Mutating a nanobody against a mycobacterial ketosteroid isomerase-like protein

Target, a ketosteroid isomerase-like protein from Mycobacterium: MTDSAPNNADRIRTLLQAVDNADNDTIATCTAKDVHFRFGNAPPTKTRSELLAAAGSFRGAIAALRHTILNMWDVDGDTVIATMDVYYRRLDGRELNLPCCNIFRVDNGLVVDYLIYMDVNPVTAA

Starting nanobody, numbered sequentially along the chain: EVQLVESGGGLVQAGGSLRLSCVASGIIFSSSLIAWYRQPPGNERDWVATIVHGRSKYADSVKGRFTVSRDNAKNTLYLQMNSLEPEDTATYYCWDFLRMIWGQGTLVTVSS

The two are predicted to dock like this:
């Protein structure tokens, strides 16, 4: 028996795997054209093009990225909250595992809010 | 408040060289993640190069021909472009990841 309509948690797992793999086509398929995206303290963006630019530039600044989801809650039928450890390898070879929380809102099968709560400073700092 | 200004673009023959500059204001440049992008005519913006923690990373299409560098005292990111090809024709932009902003862009045209 197959699940022909993935639930919101499965949609988020697909999105985060695409982020890990720098799979921009899948990121675009998972997200609305006007997706609201916020990464830590950075100002939010309002378009999928901006999300893809942010993902691309961040990926260009590191050697490796891997999300390990610890918990996931699907609430109110449209909201997914995920806690995770995120593995990074910096271009200087330093490896980091950082705690992260994401909040997503899904509308008609597409992510319309993508909010990343973490301290990204250890990845970018000298 | 925060501004990125690219310069140094122009018309150059294939095989030639150009050096682009991106001057940042309103930020602590040494702690910023600023990358070079380019937008070929009629296409999406593509990542080109990043320098962070004293290390550089490049898109495969430019590796070995382009060199990114930074001067933190001048708040400036550079892109040295050698062995230019017509396929390098694009508007070149800086992108600041932490502030989610673009510069205005500088046009590079490589003629055959």
């Amino acid at each position: 028996m197959t699940d022909s309509a993935p639930n919101n948690a499965d949609r988020i797992r697909t999105l985060l795997q695409a982020v890990d793999n720098a799979d921009n086509d899948t990121i675009a398929t998972c997200t609305a054209k006007d997706v609201h995206f916020r990464f830590g303290n950075a100002p939010p963006t309002k378009t999928r093009s901006e999300l893809l630019a942010a993902a691309g530039s961040f990926r260009g600044a590191i050697a490796a990225l891997r999300h390990t989801i610890l918990n996931m809650w699907d609430v109110d039928g449209d909201t997914v909250i995920a806690t995770m450890d995120v593995y990074y390898r910096r271009l200087d070879g330093r490896e980091l595992n950082l705690p992260c929380c994401n909040i997503f809102r899904v509308d008609n099968g597409l992510v319309v809010d993508y909010l990343i709560y973490m301290d990204v400073n250890p990845v970018t700092a000298a | 408040e925060v501004q990125l200004v690219e310069s140094g673009g122009g018309l150059v023959q294939a095989g030639g060289s150009l050096r682009l500059s991106c001057v940042a204001s309103g930020i602590i440049f040494s702690s910023s993640l600023i990358a070079w992008y380019r937008q070929p005519p009629g296409n999406e913006r593509d990542w080109v190069a990043t320098i962070v923690h004293g290390r550089s990373k490049y898109a495969d299409s430019v590796k070995g021909r382009f060199t990114v560098s930074r001067d933190n005292a001048k708040n400036t990111l550079y892109l040295q472009m050698n062995s230019l090809e017509p396929e390098d024709t694009a508007t070149y932009y800086c992108w600041d990841f932490l502030r989610m902003i673009w510069g205005q862009g500088t046009l590079v045209t490589v003629s055959s």

All structures and outcomes here are computed, and none has been checked by experiment.

Candidate 1. Proline takes the place of Leu98, a CDR3 residue that only grazes the target's Ala42 and Pro43. Calculations indicate that the mutation strongly disfavors complex formation. No reliable binding arrangement emerges. Proline restricts the backbone and lacks an amide hydrogen, so it may distort the loop around it.

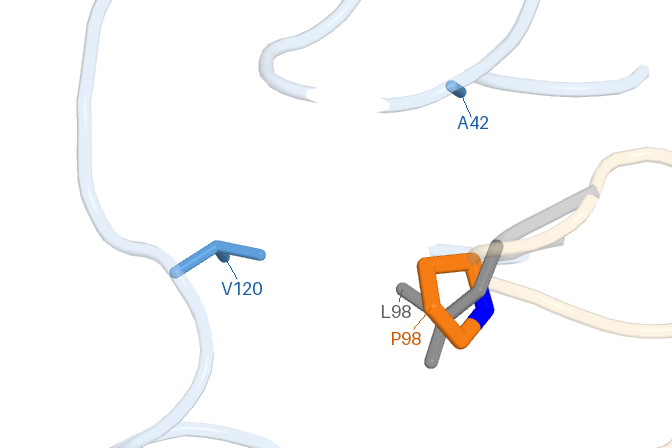
Proline in place of Leu98 near target Ala42 and Val120, with the old side chain gray, the new one orange and target residues blue. Dashes in these pictures mark polar contacts in a single prediction; the text counts only contacts that most of the models share.

Candidate 2. Threonine replaces Arg55 in CDR2, where arginine lies against the target's Leu91 and Asp92. With this mutation, predicted affinity decreases. Threonine retains only Leu91, and a new hydrogen bond from binder Glu44 to target Ser49 does not compensate. A short, neutral side chain probably suits the acidic Asp92 less well than a long, positive one.

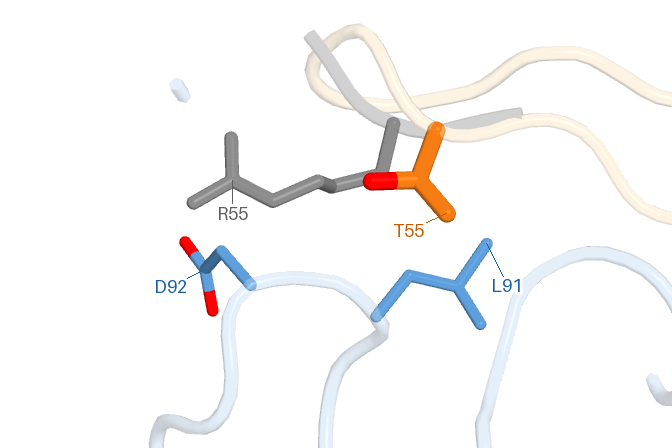
Threonine in place of Arg55, with target Leu91 and Asp92.

Candidate 3. Leucine stands in for Phe97, whose ring projects from CDR3 onto the target's Phe39, Ala54 and Phe58. The variant's affinity is estimated to be far lower than that of the best design so far. Leucine touches the same residues, so the contacts alone do not explain the loss. A flat ring may fill this aromatic patch better than a smaller, branched chain.

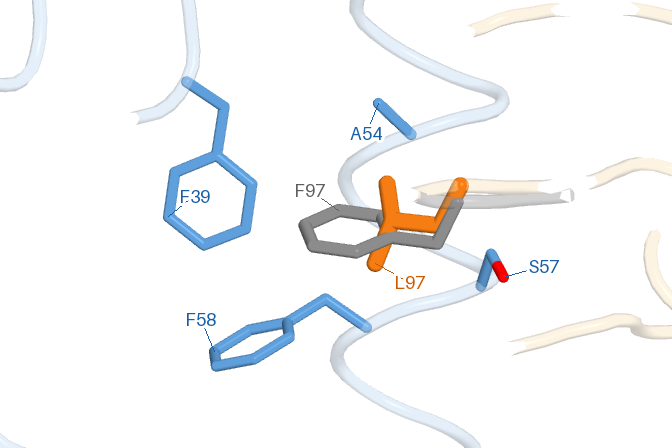
Leucine in place of Phe97, with target Phe39, Ala54, Ser57 and Phe58.

Candidate 4. Threonine is placed at the same position, where Phe97 meets target Phe39, Ala54 and Phe58. The calculations weigh heavily against this complex, and the nanobody finds no convincing placement. Threonine is small and partly polar, and presumably leaves much of the hydrophobic patch uncovered.

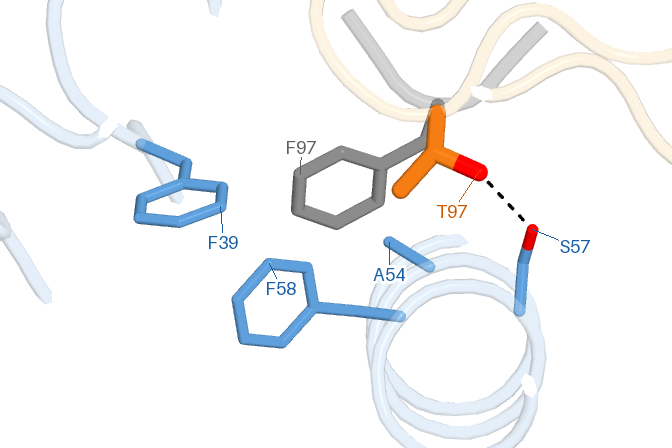
Threonine in place of Phe97, with target Phe39, Ala54, Ser57 and Phe58.

Candidate 5. Asparagine replaces Arg99, a CDR3 residue in marginal contact with the target's Pro43. With asparagine here, affinity is expected to increase, and this becomes the best design so far. The new residue is just as peripheral, so the contacts offer no explanation. Removing arginine's charge or flexibility may benefit the loop.

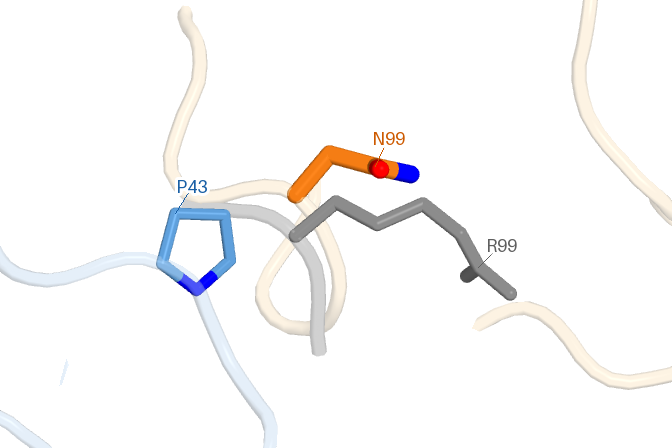
Asparagine in place of Arg99, with target Pro43.

Candidate 6. Threonine takes the place of Lys57 in CDR2. The lysine hydrogen-bonds to the backbone of target Arg59 and Ile62, despite Arg59's like charge, and rests on Gly60 and Leu91. Estimated affinity falls far below that of the best design so far. Threonine keeps Leu91 and bonds to the backbone of Gly60, while binder Leu33 gains contact with target Ser57. Both original hydrogen bonds disappear, probably because threonine is too short to make them.

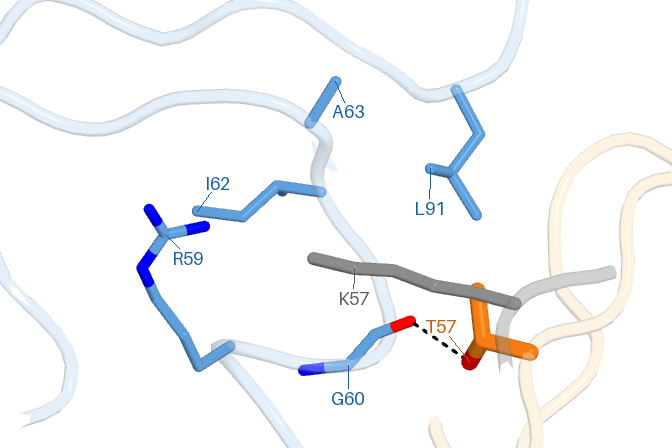
Threonine in place of Lys57, with target Arg59, Gly60, Ile62 and Leu91.

Candidate 7. Two mutations come together: tyrosine in place of His53 in CDR2, and phenylalanine in place of Leu98. The histidine touches target Arg90, Asp92 and Thr124, hydrogen-bonding to Arg90 and the backbone of Thr124 and Ala125; the leucine skims Ala42 and Pro43. Calculations indicate that the pair favors complex formation, and both are carried forward. Tyr53 trades those hydrogen bonds for one to the backbone of Leu91, and lies against Arg90, Leu91, Asp92, Thr124 and Ala126. Phe98 reaches target Val120, and binder Ala35 meets target Ser57. The larger rings plausibly bury more surface, but this candidate cannot separate their contributions.

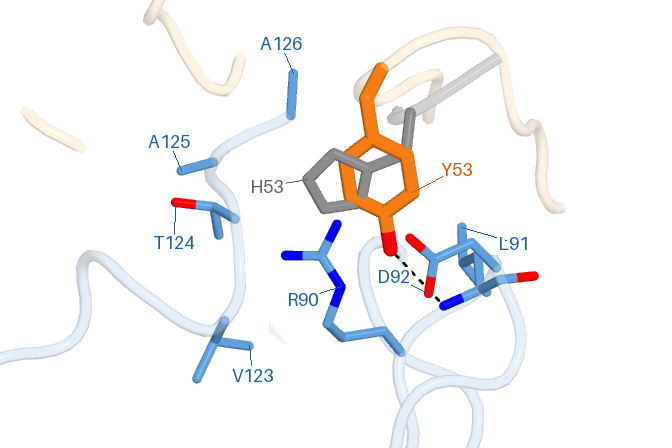
Tyrosine in place of His53, with target Arg90 to Asp92 and Val123 to Ala126.

Candidate 8. Arginine substitutes for Lys57, which bonds to the target backbone at Arg59 and Ile62 and touches Gly60 and Leu91. With this exchange, affinity is predicted to drop. Arginine preserves the charge and all these contacts, leaving the cause uncertain. Its broad guanidinium group may fit the site less neatly than lysine's compact amino group.

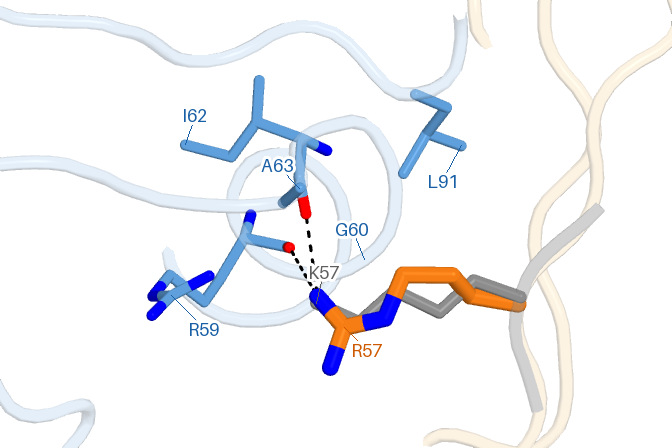
Arginine in place of Lys57, with target Arg59, Gly60, Ile62 and Leu91.

Candidate 9. Tryptophan replaces Leu33 in CDR1, and threonine replaces Arg55. The leucine touches target Phe58 and Ala61; the arginine lies along Leu91 and Asp92 and bonds to the Leu91 backbone. This variant's estimated affinity is much lower than that of the best design so far. Trp33 adds Val123 and Thr124, while Thr55 keeps only its packing against Leu91. Binder Tyr53 shifts from Leu91 toward Thr124 and Ala125, and binder Ala35 loses target Ser57. The bulky indole may displace its neighbors, but Thr55 was unfavorable alone in candidate 2, so tryptophan's share is unclear.

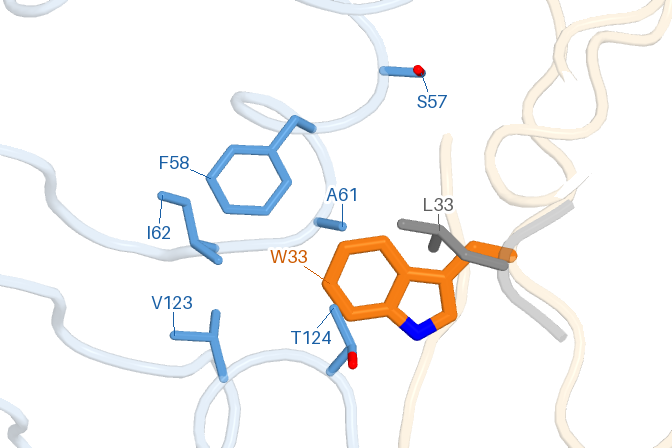
Tryptophan in place of Leu33, with target Phe58, Ala61, Val123 and Thr124.

Candidate 10. Tyrosine in place of Phe97 adds a hydroxyl to the ring that contacts target Phe39, Ala54 and Phe58. The calculations strongly disfavor binding and yield no dependable complex. The patch may lack room or a hydrogen-bonding partner for the hydroxyl. Taken with leucine and threonine, this suggests that both shape and nonpolar character matter here.

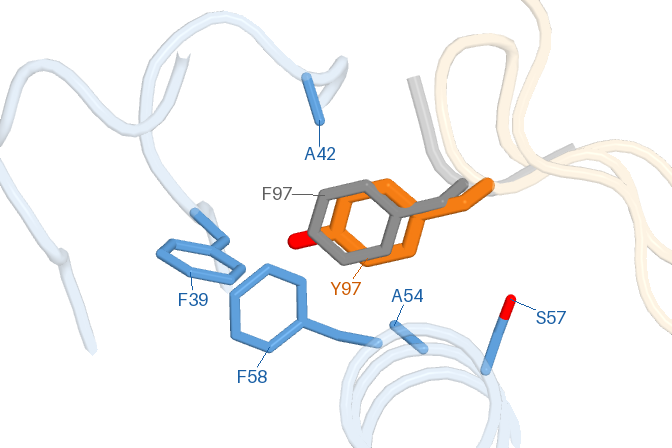
Tyrosine in place of Phe97, with target Phe39, Ala54 and Phe58.

Candidate 11. Tyrosine replaces Asn99, which brushes the target's Pro43. With this mutation, affinity is expected to stay about the same, and asparagine is retained. Tyrosine also scarcely reaches Pro43, while binder Tyr37 loses its packing against target Ser57. A ring probably adds little where there is so little surface to cover.

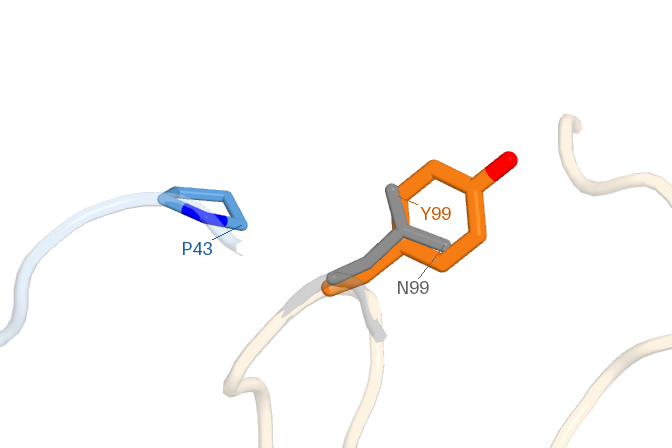
Tyrosine in place of Asn99, with target Pro43.

Candidate 12. Glycine in place of Ala35 removes a CDR1 methyl group that rests against the target's Ser57. Affinity is estimated to be far below that of the best design so far. Glycine makes no lasting contact with the target. Losing the methyl may leave a cavity, and the added backbone freedom may loosen the nanobody's binding face.

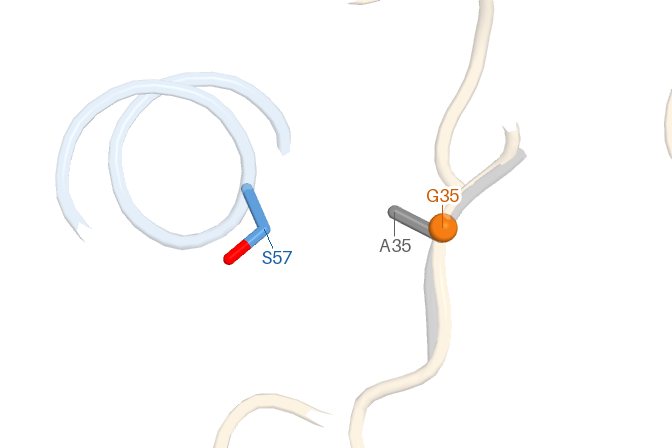
Glycine in place of Ala35, with target Ser57.

Candidate 13. Leucine takes the place of Val52, a CDR2 residue touching target Ala61 and Thr124. Calculations indicate that the mutation favors association, making this the best design so far. Leu52 keeps only Thr124, but its neighbors adjust. Binder Thr50 gains a hydrogen bond to the backbone of target Ser57, and Leu33 packs against that serine as Tyr37 ceases to. Binder Tyr53 gains Ala125 while giving up Arg90 and its bond to Leu91. The benefit may come from this resettling, as leucine itself gains no partner.

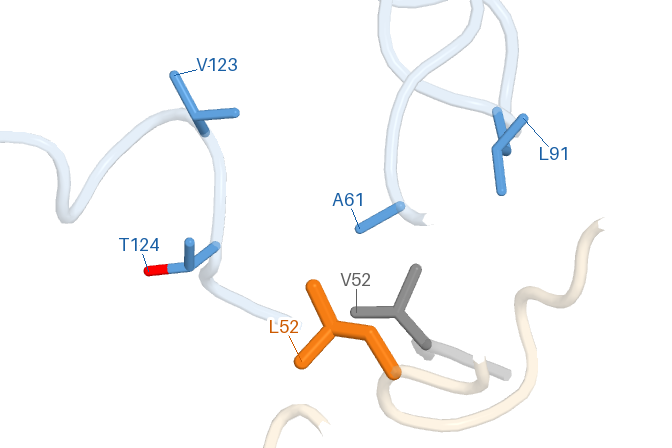
Leucine in place of Val52, with target Ala61, Leu91, Val123 and Thr124.

Candidate 14. Leucine replaces Phe98 and arginine replaces Asn99, restoring the starting CDR3. The phenylalanine now lies against target Thr124, and the asparagine barely reaches Pro43. With both mutations, predicted affinity drops sharply, and no credible bound arrangement is found. Losing the ring's contact and undoing the gain of candidate 5 could both contribute.

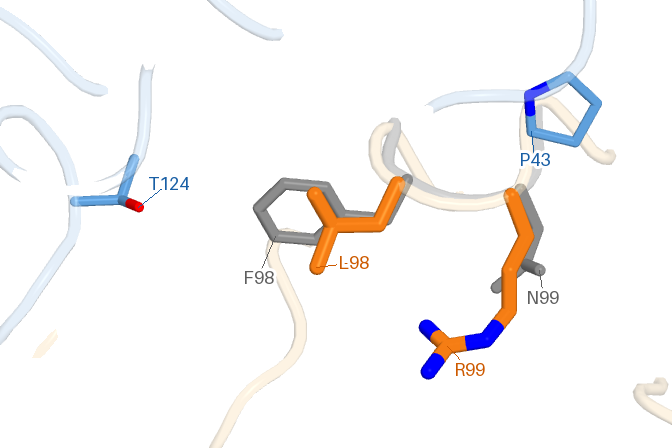
Leucine in place of Phe98 and arginine in place of Asn99, with target Pro43 and Thr124.

Candidate 15. Isoleucine stands in for Lys57, which still bonds to the backbone of target Arg59 and Ile62 and touches Gly60 and Leu91. The affinity estimate is much lower than for the best design so far, and the nanobody has no well-defined position on the target. Isoleucine's side chain cannot donate hydrogen bonds. All three replacements are consistent with a site that needs lysine's reach and small polar tip.

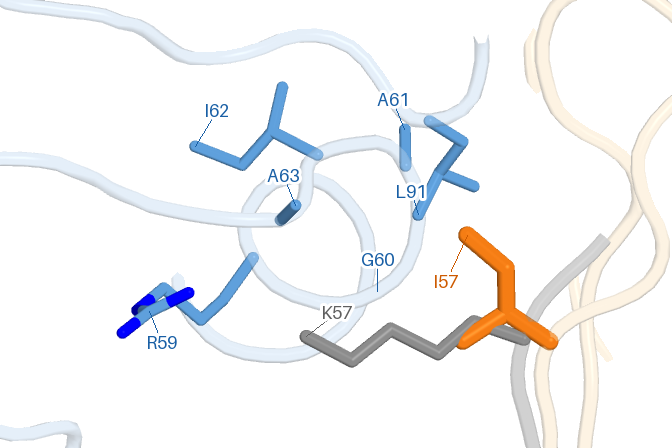
Isoleucine in place of Lys57, overlaid on the earlier design's pose, with target Arg59, Gly60, Ile62 and Leu91.

Candidate 16. In CDR2, serine replaces Thr50 and tyrosine replaces Arg55. The threonine bonds to the backbone of target Ser57 and touches Gly60 and Ala61. The arginine, near the like-charged Arg90, contacts Leu91 and Asp92 and bonds to the Ala125 backbone. Calculations indicate that the pair disfavors complex formation. Ser50 keeps only Gly60, and Tyr55 keeps Leu91 and Asp92 without the hydrogen bond. Binder Tyr53 gains Thr124, but Leu33 loses target Ser57 and Lys57 loses Leu91. The lost bonds and packing probably outweigh any relief of charge repulsion, though neither mutation can be singled out.

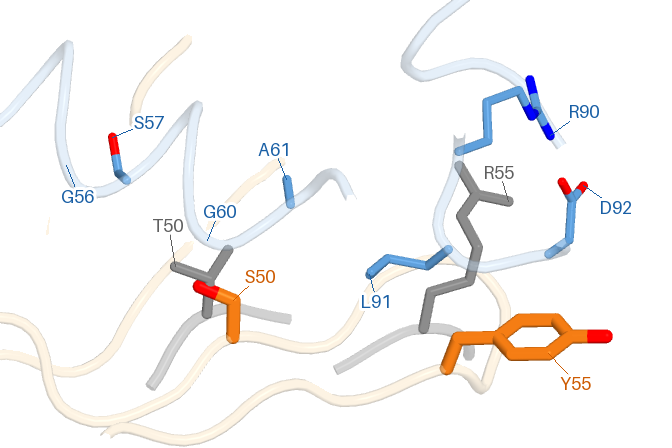
Serine in place of Thr50 and tyrosine in place of Arg55, with target Ser57, Gly60, Ala61 and Arg90 to Asp92.

Candidate 17. Glutamate takes the place of Ser56, a CDR2 residue in faint contact with the target's Leu91. With glutamate here, affinity is expected to decrease greatly. It finds no stable partner on the target. Binder Tyr53 gains Thr124, but Leu33 and Thr50 both lose their contacts with target Ser57. A negative charge between the binder's Arg55 and Lys57 may disturb how CDR2 sits.

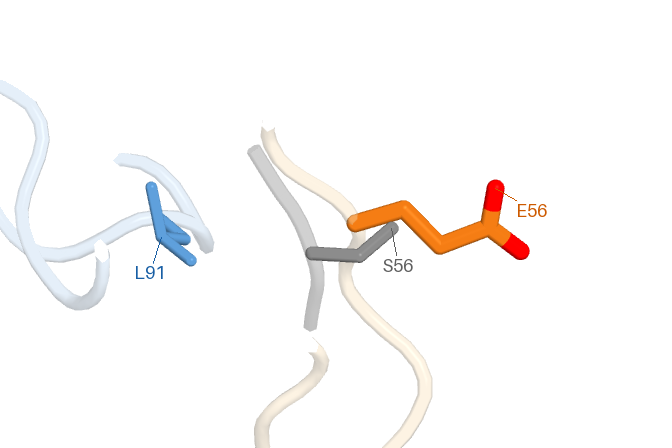
Glutamate in place of Ser56, with target Leu91.

Candidate 18. Leucine alone replaces Phe98, whose ring rests on the target's Thr124. The variant's affinity is estimated to be far lower than that of the best design so far. Leucine loses Thr124 and merely skirts Ala42 and Pro43. With Asn99 unchanged, this isolates the value of phenylalanine in this design, probably its reach toward the target's C-terminal segment.

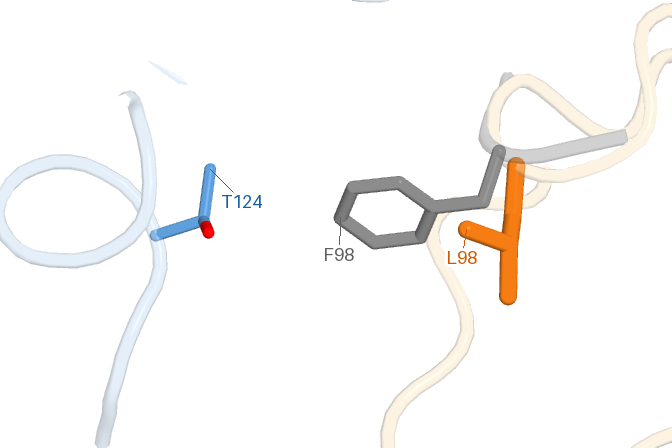
Leucine in place of Phe98, with target Thr124.

The best design overall is candidate 13, which carries Leu52, Tyr53, Phe98 and Asn99. Its interface is modelled with confidence, and it is predicted to bind far better than the starting nanobody.

Final sequence: EVQLVESGGGLVQAGGSLRLSCVASGIIFSSSLIAWYRQPPGNERDWVATILYGRSKYADSVKGRFTVSRDNAKNTLYLQMNSLEPEDTATYYCWDFFNMIWGQGTLVTVSS

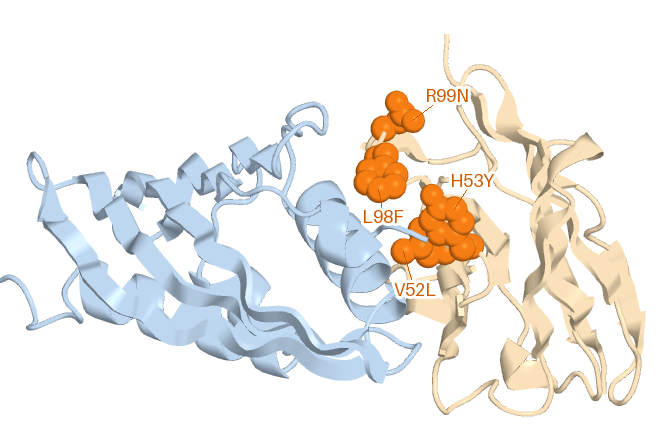
The whole final complex, with the target pale blue, the nanobody pale orange and side chains that differ from the start shown as orange spheres.

For this target, the predictions favor close packing around the helix spanning Ala53 to Ala61. Binder position 97 needs phenylalanine against target Phe39, Ala54 and Phe58, and position 35 benefits from a methyl group against target Ser57. The binder's Tyr37, Thr50 and Trp95 hydrogen-bond to the same helix, while Leu33, Trp47, Met100 and Trp102 add packing; of these, only Thr50 and Leu33 were varied, and neither alone.

Beyond the helix, the predictions favor lysine at binder position 57 to reach the backbone of target Arg59 and Ile62, and arginine at 55 beside target Leu91 and Asp92. Binder Leu52 and Phe98 cover target Thr124, and Tyr53, introduced only alongside Phe98, covers Ala125 and Ala126. At binder position 99, neutral asparagine or tyrosine appears preferable to arginine. The binder changes to avoid are smaller or hydroxyl-bearing side chains at 97, proline or leucine at 98, glycine at 35, threonine at 55, glutamate at 56, and threonine, isoleucine or even arginine at 57.